Side-chain changes in a minibinder against a Bacteroidota thioesterase

The target was a thioesterase from Bacteroidota, possibly a single domain of it: MKNAFRHDIRVRYEETDAMGMVYYGNYARYLEVVRAEMIRAEGLSYVLMEEQGVLMPVLRMNVTYRGIAVYDDLIQAKSVVLGGIGKTITYKTELFVKDRLINESEVELIFLDRARRRPVACPAVFVTALEKFCVF

The starting design was an 81-residue minibinder: MSKEFDDDEELTEEEEELVEQLAEELVENGAFDLQDSDGNFVEFKYIKKDFFGGFPVPVTVTVPKKYAKRLLEAMERLRRR

Here is the predicted structure of the unmutated complex.
């Protein structure tokens, strides 16, 4: 675990079109799953973040579509945090099927105080949990 | 003319479906294409109208250059509908 969080996602029939190919929009869902599982692996969750009054809306998204996944493929995700964690966090995620890179992305999120609708720093407990995945 | 159908068969069915799906997304969101910066990729950008926290989200979609011609052709076709 030298910085990369790893998570596997089995493609389910409901995620595919009539040809068995993953709908492109489901890749964003897979990226969200990977982010959620990263923090959950550390004993936390986005629900806990929201209970503290902090939302994490997406600020920007860059996705490179290199290939496709089909029904019953095992998508092997590798994800890191680019740079430090402050008022924003940037995830770099790569999706593989049988060692072929099919998708890569950068997703930047901002930590937002729900009540004031202003940026805030990521709560310290979450920074501590996620620091191991940071790459500079 | 009908012989250009053979050129279309150079992409797999899966690659053609990916191109079609991306073209629909790009046209629906009013995407702008950007010139390739000497890489093997082409970028398209748009603002997602769905909000998280009420803010528009810039999205960049990048594809290998080998898909670019078919993607632009599909986008042109869809815009004419």
């Amino acid at each position: 675990m030298k910085n990369a969080f790893r998570h596997d996602i089995r493609v389910r029939y409901e995620e595919t079109d009539a040809m068995g190919m993953v709908y492109y929009g489901n890749y964003a869902r897979y990226l969200e799953v990977v982010r959620a599982e990263m923090i959950r692996a550390e004993g936390l969750s986005y629900v806990l973040m929201e209970e503290q009054g902090v939302l994490m809306p997406v600020l920007r998204m860059n996705v490179t579509y290199r290939g496709i996944a089909v029904y019953d493929d095992l998508i092997q995700a590798k994800s890191v945090v680019l740079g430090g964690i402050g008022k924003t966090i940037t995830y770099k995620t790569e999706l593989f099927v049988k060692d072929r890179l099919i998708n890569e992305s950068e997703v930047e999120l901002i930590f937002l105080d729900r009540a004031r609708r202003r940026p805030v720093a990521c709560p310290a407990v979450f920074v501590t949990a996620l620091e191991k995945f940071c790459v500079f | 003319m009908s012989k250009e159908f053979d050129d279309d068969e150079e992409l797999t069915e899966e690659e053609e479906e990916l191109v079609e799906q991306l073209a629909e997304e790009l046209v629906e969101n009013g995407a702008f294409d950007l010139q390739d910066s000497d890489g093997n990729f082409v970028e398209f950008k748009y603002i997602k109208k769905d909000f998280f926290g009420g803010f528009p989200v810039p999205v960049t979609v990048t594809v290998p250059k080998k898909y670019a011609k078919r993607l632009l052709e599909a986008m042109e076709r869809l815009r004419r509908r």

The site centred on a target strand running from Leu59 to Tyr65 and the following loop, which included Arg66 and Ile68. A neighbouring patch comprised target Asp17, Met19, Met21, Tyr23 and Tyr24. The starting binder paired its third strand with the target strand and laid its second helix across the patch. All structures and effects described here were computational predictions, evaluated at the interface rather than measured. Each step was made on, and compared with, the best design so far, called the reference.

Step 1 introduced E13P and E17R, and the modelled interface improved. Binder Glu17 had placed its negative charge near target Asp17. Arg17 formed a salt bridge with that residue while still lying against target Met19 and Met21. Binder Pro13 gave up the contact that Glu13 had made with Met19. Relief of charge repulsion was a plausible reason for the gain, although the changes were not tested separately. Both entered the reference.

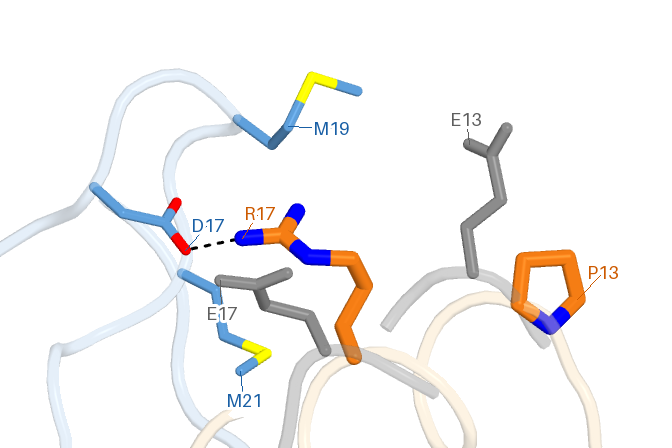
E17R and E13P near target Asp17, Met19 and Met21, with old side chains in gray, new ones in orange and target residues in blue. These views use one predicted model apiece and draw its polar contacts as dashes; the text counts only contacts that most of the models share.

Step 2 combined T60W and P64L, which were predicted to weaken binding greatly. Binder Thr60 had rested against target Asn62, with backbone hydrogen bonds to Met61 and Val63, whereas binder Pro64 had only grazed target Tyr65. The variant could not be placed reliably, so its contacts were unknown. A bulky tryptophan may have disturbed the strand pairing, but the leucine could also have contributed. Neither change was kept.

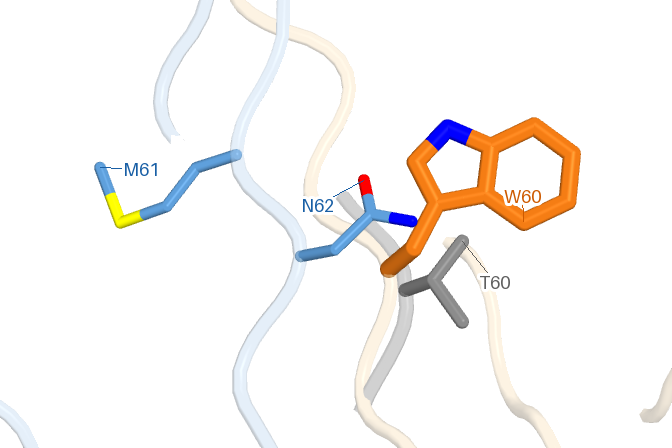
T60W beside target Met61 and Asn62.

In step 3, F32L and P58G left the modelled interface about as good as before. Binder position 32 had no stable target contact with either side chain. Binder Gly58 lost the proline's packing against target Arg60, kept the backbone hydrogen bond to Met61 and added one to Leu59. The loss and the gain may have offset each other, and the reference stood.

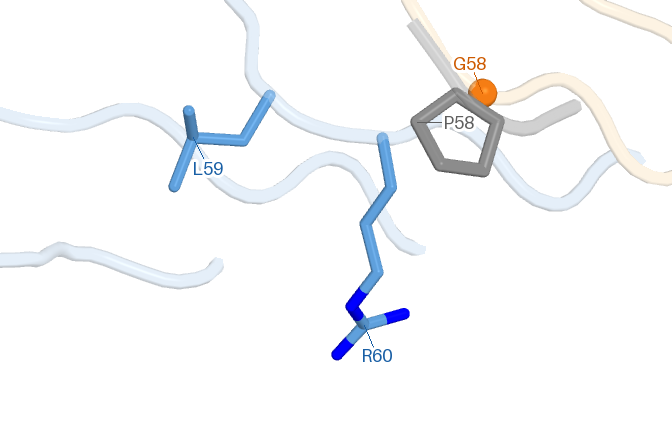
P58G beside target Leu59 and Arg60.

Step 4, E25L with T62L, made the design far less likely to bind, by the model. Binder Glu25 had lain against target Tyr24. Binder Thr62 had touched target Thr64 and shared backbone hydrogen bonds with Val63 and Tyr65. No dependable arrangement of the new complex emerged. Threonine's branching near the backbone suits a strand, so its loss may have loosened the pairing, but the effect could not be assigned to either change. Both were dropped.

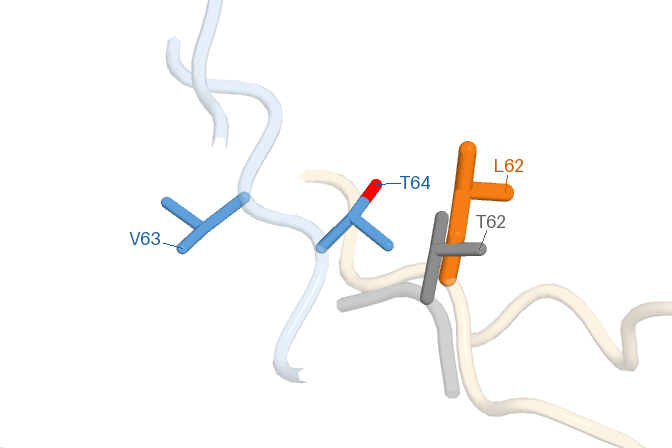
T62L with target Val63 and Thr64, the variant overlaid on the reference's pose.

Step 5 made E14L and N40D, with little effect on predicted binding. Binder Leu14 retained the glutamate's contact with target Ile68 and also reached Met21, while binder position 40 remained without a lasting contact. Elsewhere, binder Glu28 lost a hydrogen bond to target Tyr24. The added nonpolar packing brought no net benefit in this combination, which was not adopted.

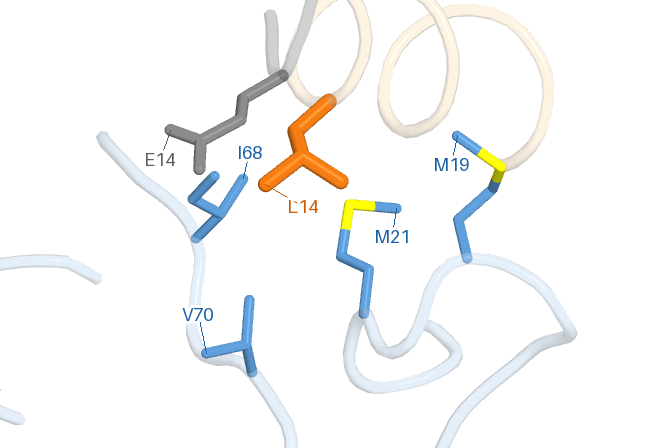
E14L among target Met19, Met21, Ile68 and Val70.

Step 6 paired E14L with V59M and was predicted to strengthen binding. Binder Leu14 now met target Met19 and Met21 as well as Ile68. On the strand, binder Val59 had scarcely reached target Met61, whereas the longer, flexible Met59 packed against it. Binder Leu18 and Leu22 also gained contacts with target Met21 and Tyr24, respectively. Since E14L had brought no gain alongside N40D, the methionine probably mattered, alone or together with the leucine. Both changes were carried forward.

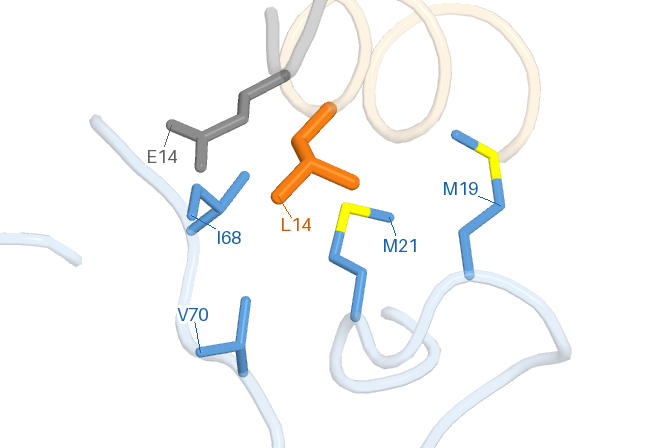
E14L, from step 6, with target Met19, Met21, Ile68 and Val70.

After step 7, T60I and R81Q, the design was about equally likely to bind, by the model. Binder Ile60 preserved the backbone hydrogen bonds to target Met61 and Val63 and the packing against Asn62. Lacking a hydroxyl, it lost the hydrogen bond to Asn62, which therefore appeared dispensable. The binder's terminal residue 81 made no stable target contact in either form. The reference was retained.

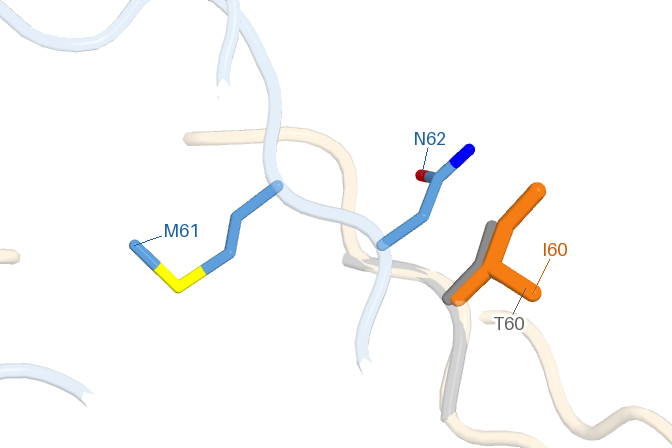
T60I next to target Met61 and Asn62.

Step 8 combined T60I with V61T, and the modelled interface deteriorated sharply. Binder Ile60 behaved as in step 7, and binder Thr61 still touched target Tyr65, as the valine had. Binder Tyr67, however, lost its packing against target Arg66 and its hydrogen bond to that residue's backbone. Because T60I had been tolerated, V61T was the likely cause. Threonine resembles valine in shape but replaces a methyl with a hydroxyl, which may have been costly to bury beside the aromatic ring. The pair was discarded.

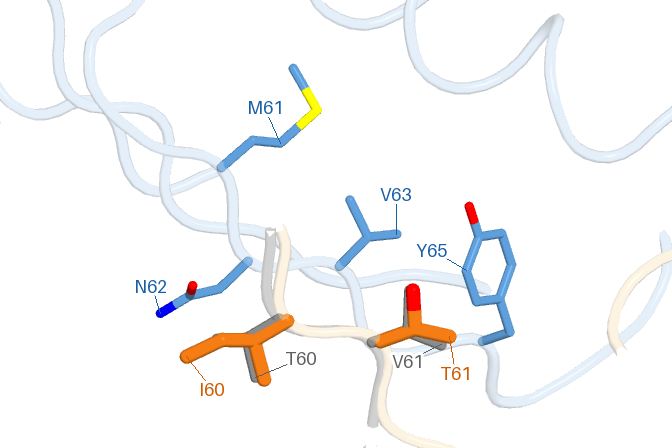
T60I and V61T with target Met61, Asn62, Val63 and Tyr65.

In step 9, L14V and E25L were predicted to weaken binding. The shorter binder Val14 kept its contact with target Ile68 but no longer reached Met19 or Met21. Binder Leu25 still lay against target Tyr24 but could not supply the glutamate's hydrogen bond, and binder Leu22 lost contact with the same tyrosine. Losses at either end of this helical face could have explained the result, and neither change was retained.

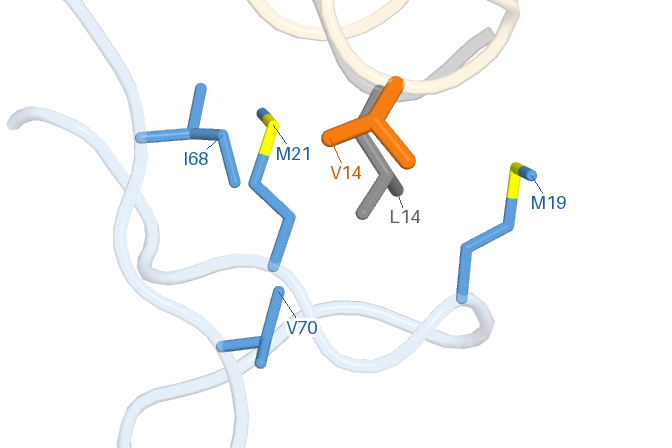
L14V among target Met19, Met21, Ile68 and Val70.

Step 10 introduced Q21N and P64V, making the design less likely to bind, by the model. Binder Gln21 had hydrogen-bonded to target Asp17 and the backbone of Tyr24, while packing against Tyr23 and Tyr24. Asparagine, with the same amide on a shorter side chain, kept only the packing against Tyr24. Binder Val64 touched target Arg66 as the proline had. The contacts thus suggested lost reach at position 21, without excluding an effect of the valine. The reference stayed in place.

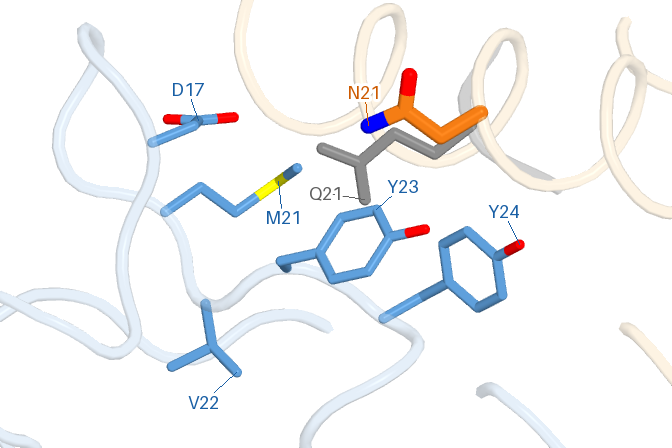
Q21N with target Asp17, Met21, Val22, Tyr23 and Tyr24.

Step 11, R17L and F52L, left predicted binding essentially level. Binder Leu17 lost the salt bridge to target Asp17 but remained against Met19 and Met21. Binder position 52 lost only a glancing contact with target Val58. This suggested that avoiding a negative charge at binder position 17, while covering the methionines, mattered more than the salt bridge itself. The changes were not taken forward.

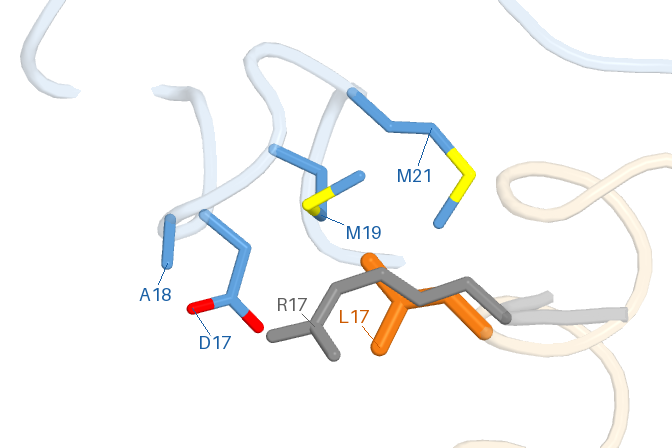
R17L near target Asp17, Ala18, Met19 and Met21.

Step 12 made V61I and Y67M, and the modelled interface held steady. Binder Ile61 maintained a nonpolar contact with target Tyr65. Binder Met67 lost the tyrosine's interactions with target Arg66 and merely brushed Tyr65. The same interactions had disappeared in step 8, so their loss here without evident penalty supported polarity at position 61 as the earlier problem. The reference was unchanged.

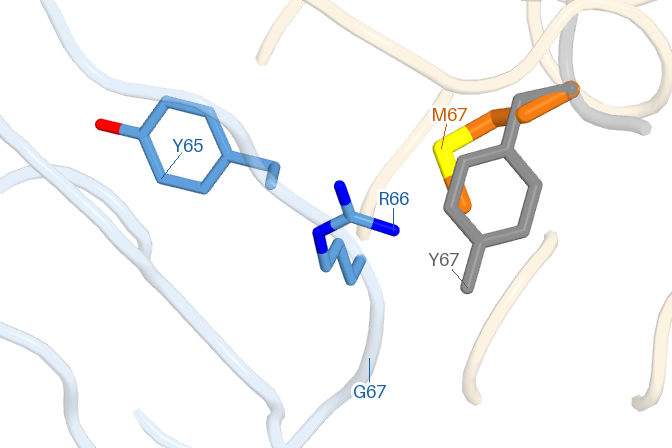
Y67M beside target Tyr65, Arg66 and Gly67.

Step 13 introduced D33E and L78I, and the design became more likely to bind, by the model. Neither position 33, in the binder's first strand, nor position 78, in its third helix, made a persistent target contact before or after. The contacts did not explain the gain. Both changes joined the reference.

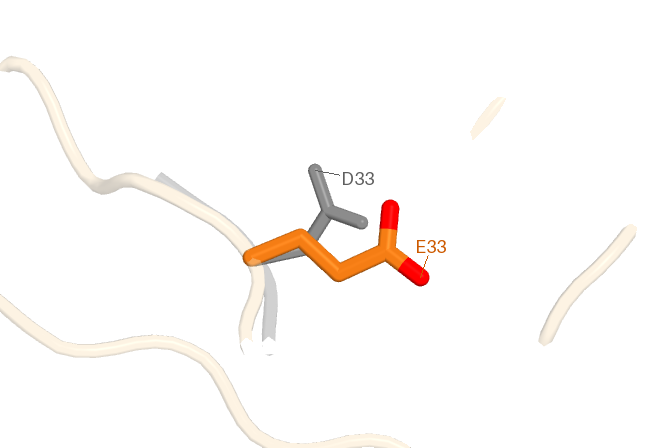
D33E, with no target residue near enough to be drawn.

In step 14, L14Y and P58K made little difference to predicted binding. Binder Leu14 touched target Met21 and Ile68 in the current reference, and the larger Tyr14 extended to Met19 and Val70 too. Binder Lys58 kept the proline's contacts with target Arg60 and Met61 and added a backbone hydrogen bond to Leu59. The broader contact gave no net advantage, and the variant was set aside.

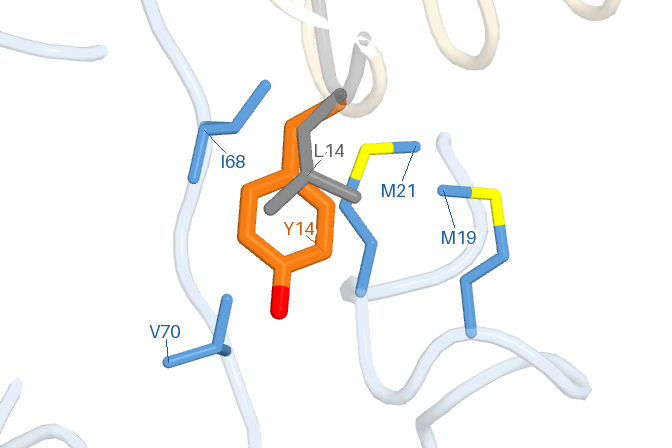
L14Y among target Met19, Met21, Ile68 and Val70.

Step 15 combined L14F and F41T, and the modelled interface neither improved nor deteriorated appreciably. Binder Phe14 added target Met19 and Val70, as tyrosine had. Binder Phe41 had covered target Thr64 and Arg66, whereas the small Thr41 only skimmed Arg66. Either these effects cancelled or neither ring contributed much. The reference kept Leu14 and Phe41.

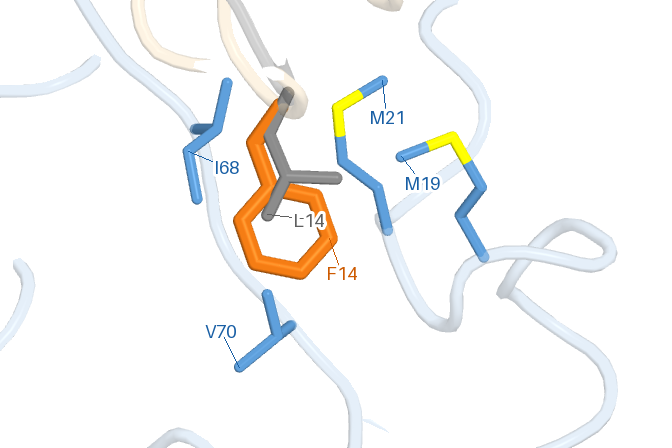
L14F with target Met19, Met21, Ile68 and Val70.

Step 16, Q21D with P64G, was predicted to weaken binding. Binder Asp21 lost the glutamine's hydrogen bonds and its contact with target Tyr23, and brought a negative charge close to target Asp17. Binder Gly64 lost the proline's packing against target Arg66. The result again suggested that a shorter side chain suited position 21 poorly, although position 64 had also changed both times. Neither change was kept.

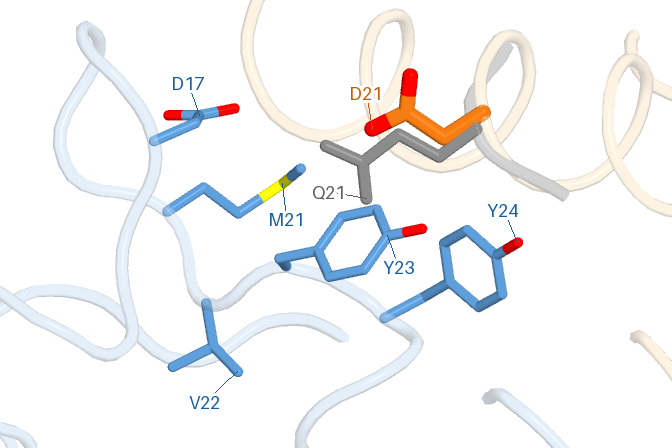
Q21D with target Asp17, Met21, Val22, Tyr23 and Tyr24.

Step 17 made F55K and P64D, leaving the design about as likely to bind, by the model. Binder Lys55 lost the phenylalanine's contact with target Pro57. Binder Asp64 stayed against target Arg66, formed a salt bridge with it and added a backbone hydrogen bond to Tyr65, while binder Phe41 lost contact with Arg66. Polar gains may have balanced the lost packing, and the reference remained.

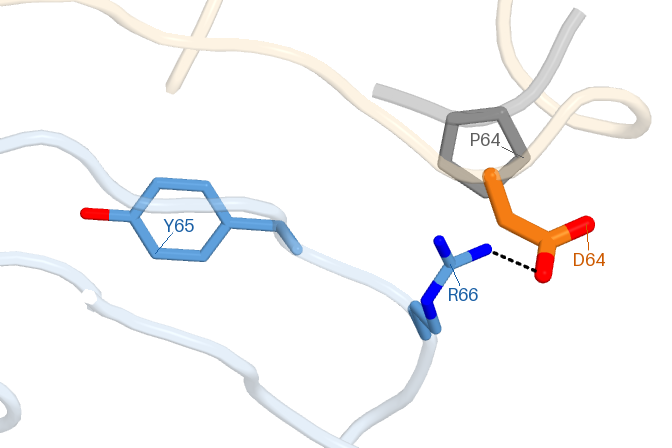
P64D beside target Tyr65 and Arg66.

The best design overall came from step 13 and carried E13P, E14L, E17R, D33E, V59M and L78I. Its interface was confidently predicted, and it was far more likely to bind than the starting design, by the model. Its sequence was: MSKEFDDDEELTPLEERLVEQLAEELVENGAFELQDSDGNFVEFKYIKKDFFGGFPVPMTVTVPKKYAKRLLEAMERIRRR

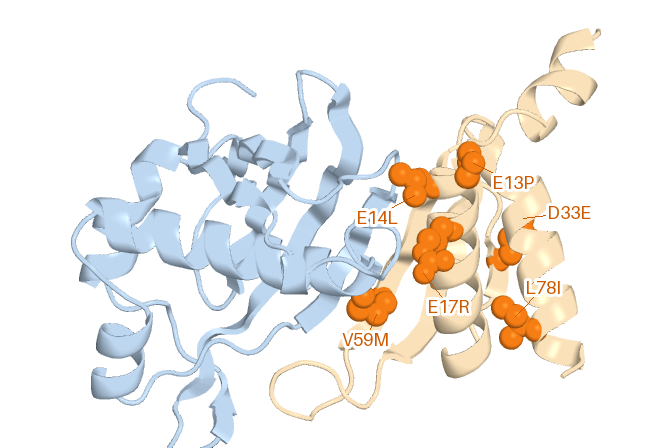
The whole final complex, with the target in pale blue, the binder in pale orange and side chains that differ from the start as orange spheres.

Taken together, the predictions favored a binder strand whose backbone at positions 58, 60 and 62 paired with target Met61, Val63 and Tyr65. Along it, they favored methionine at 59 to reach target Met61 and a nonpolar valine or isoleucine at 61 against target Tyr65. Threonine or isoleucine served at binder position 60, and threonine at 62, while 58 accepted varied side chains. Binder Trp60, Thr61 and Leu62 each appeared in a much poorer variant and seemed best avoided, with the clearest case against Thr61.

On the binder helix, the predictions favored leucine or an aromatic residue at 14 against target Met21 and Ile68, and arginine or leucine at 17 over target Met19 and Met21. Binder Leu18 and Leu22 supplied further nonpolar packing but were never varied. The better models retained the hydrogen-bonding reach of binder Gln21 and Glu25 around target Tyr24. They avoided a shortened side chain at 21 and, near target Asp17, a negative charge at binder position 17 or 21.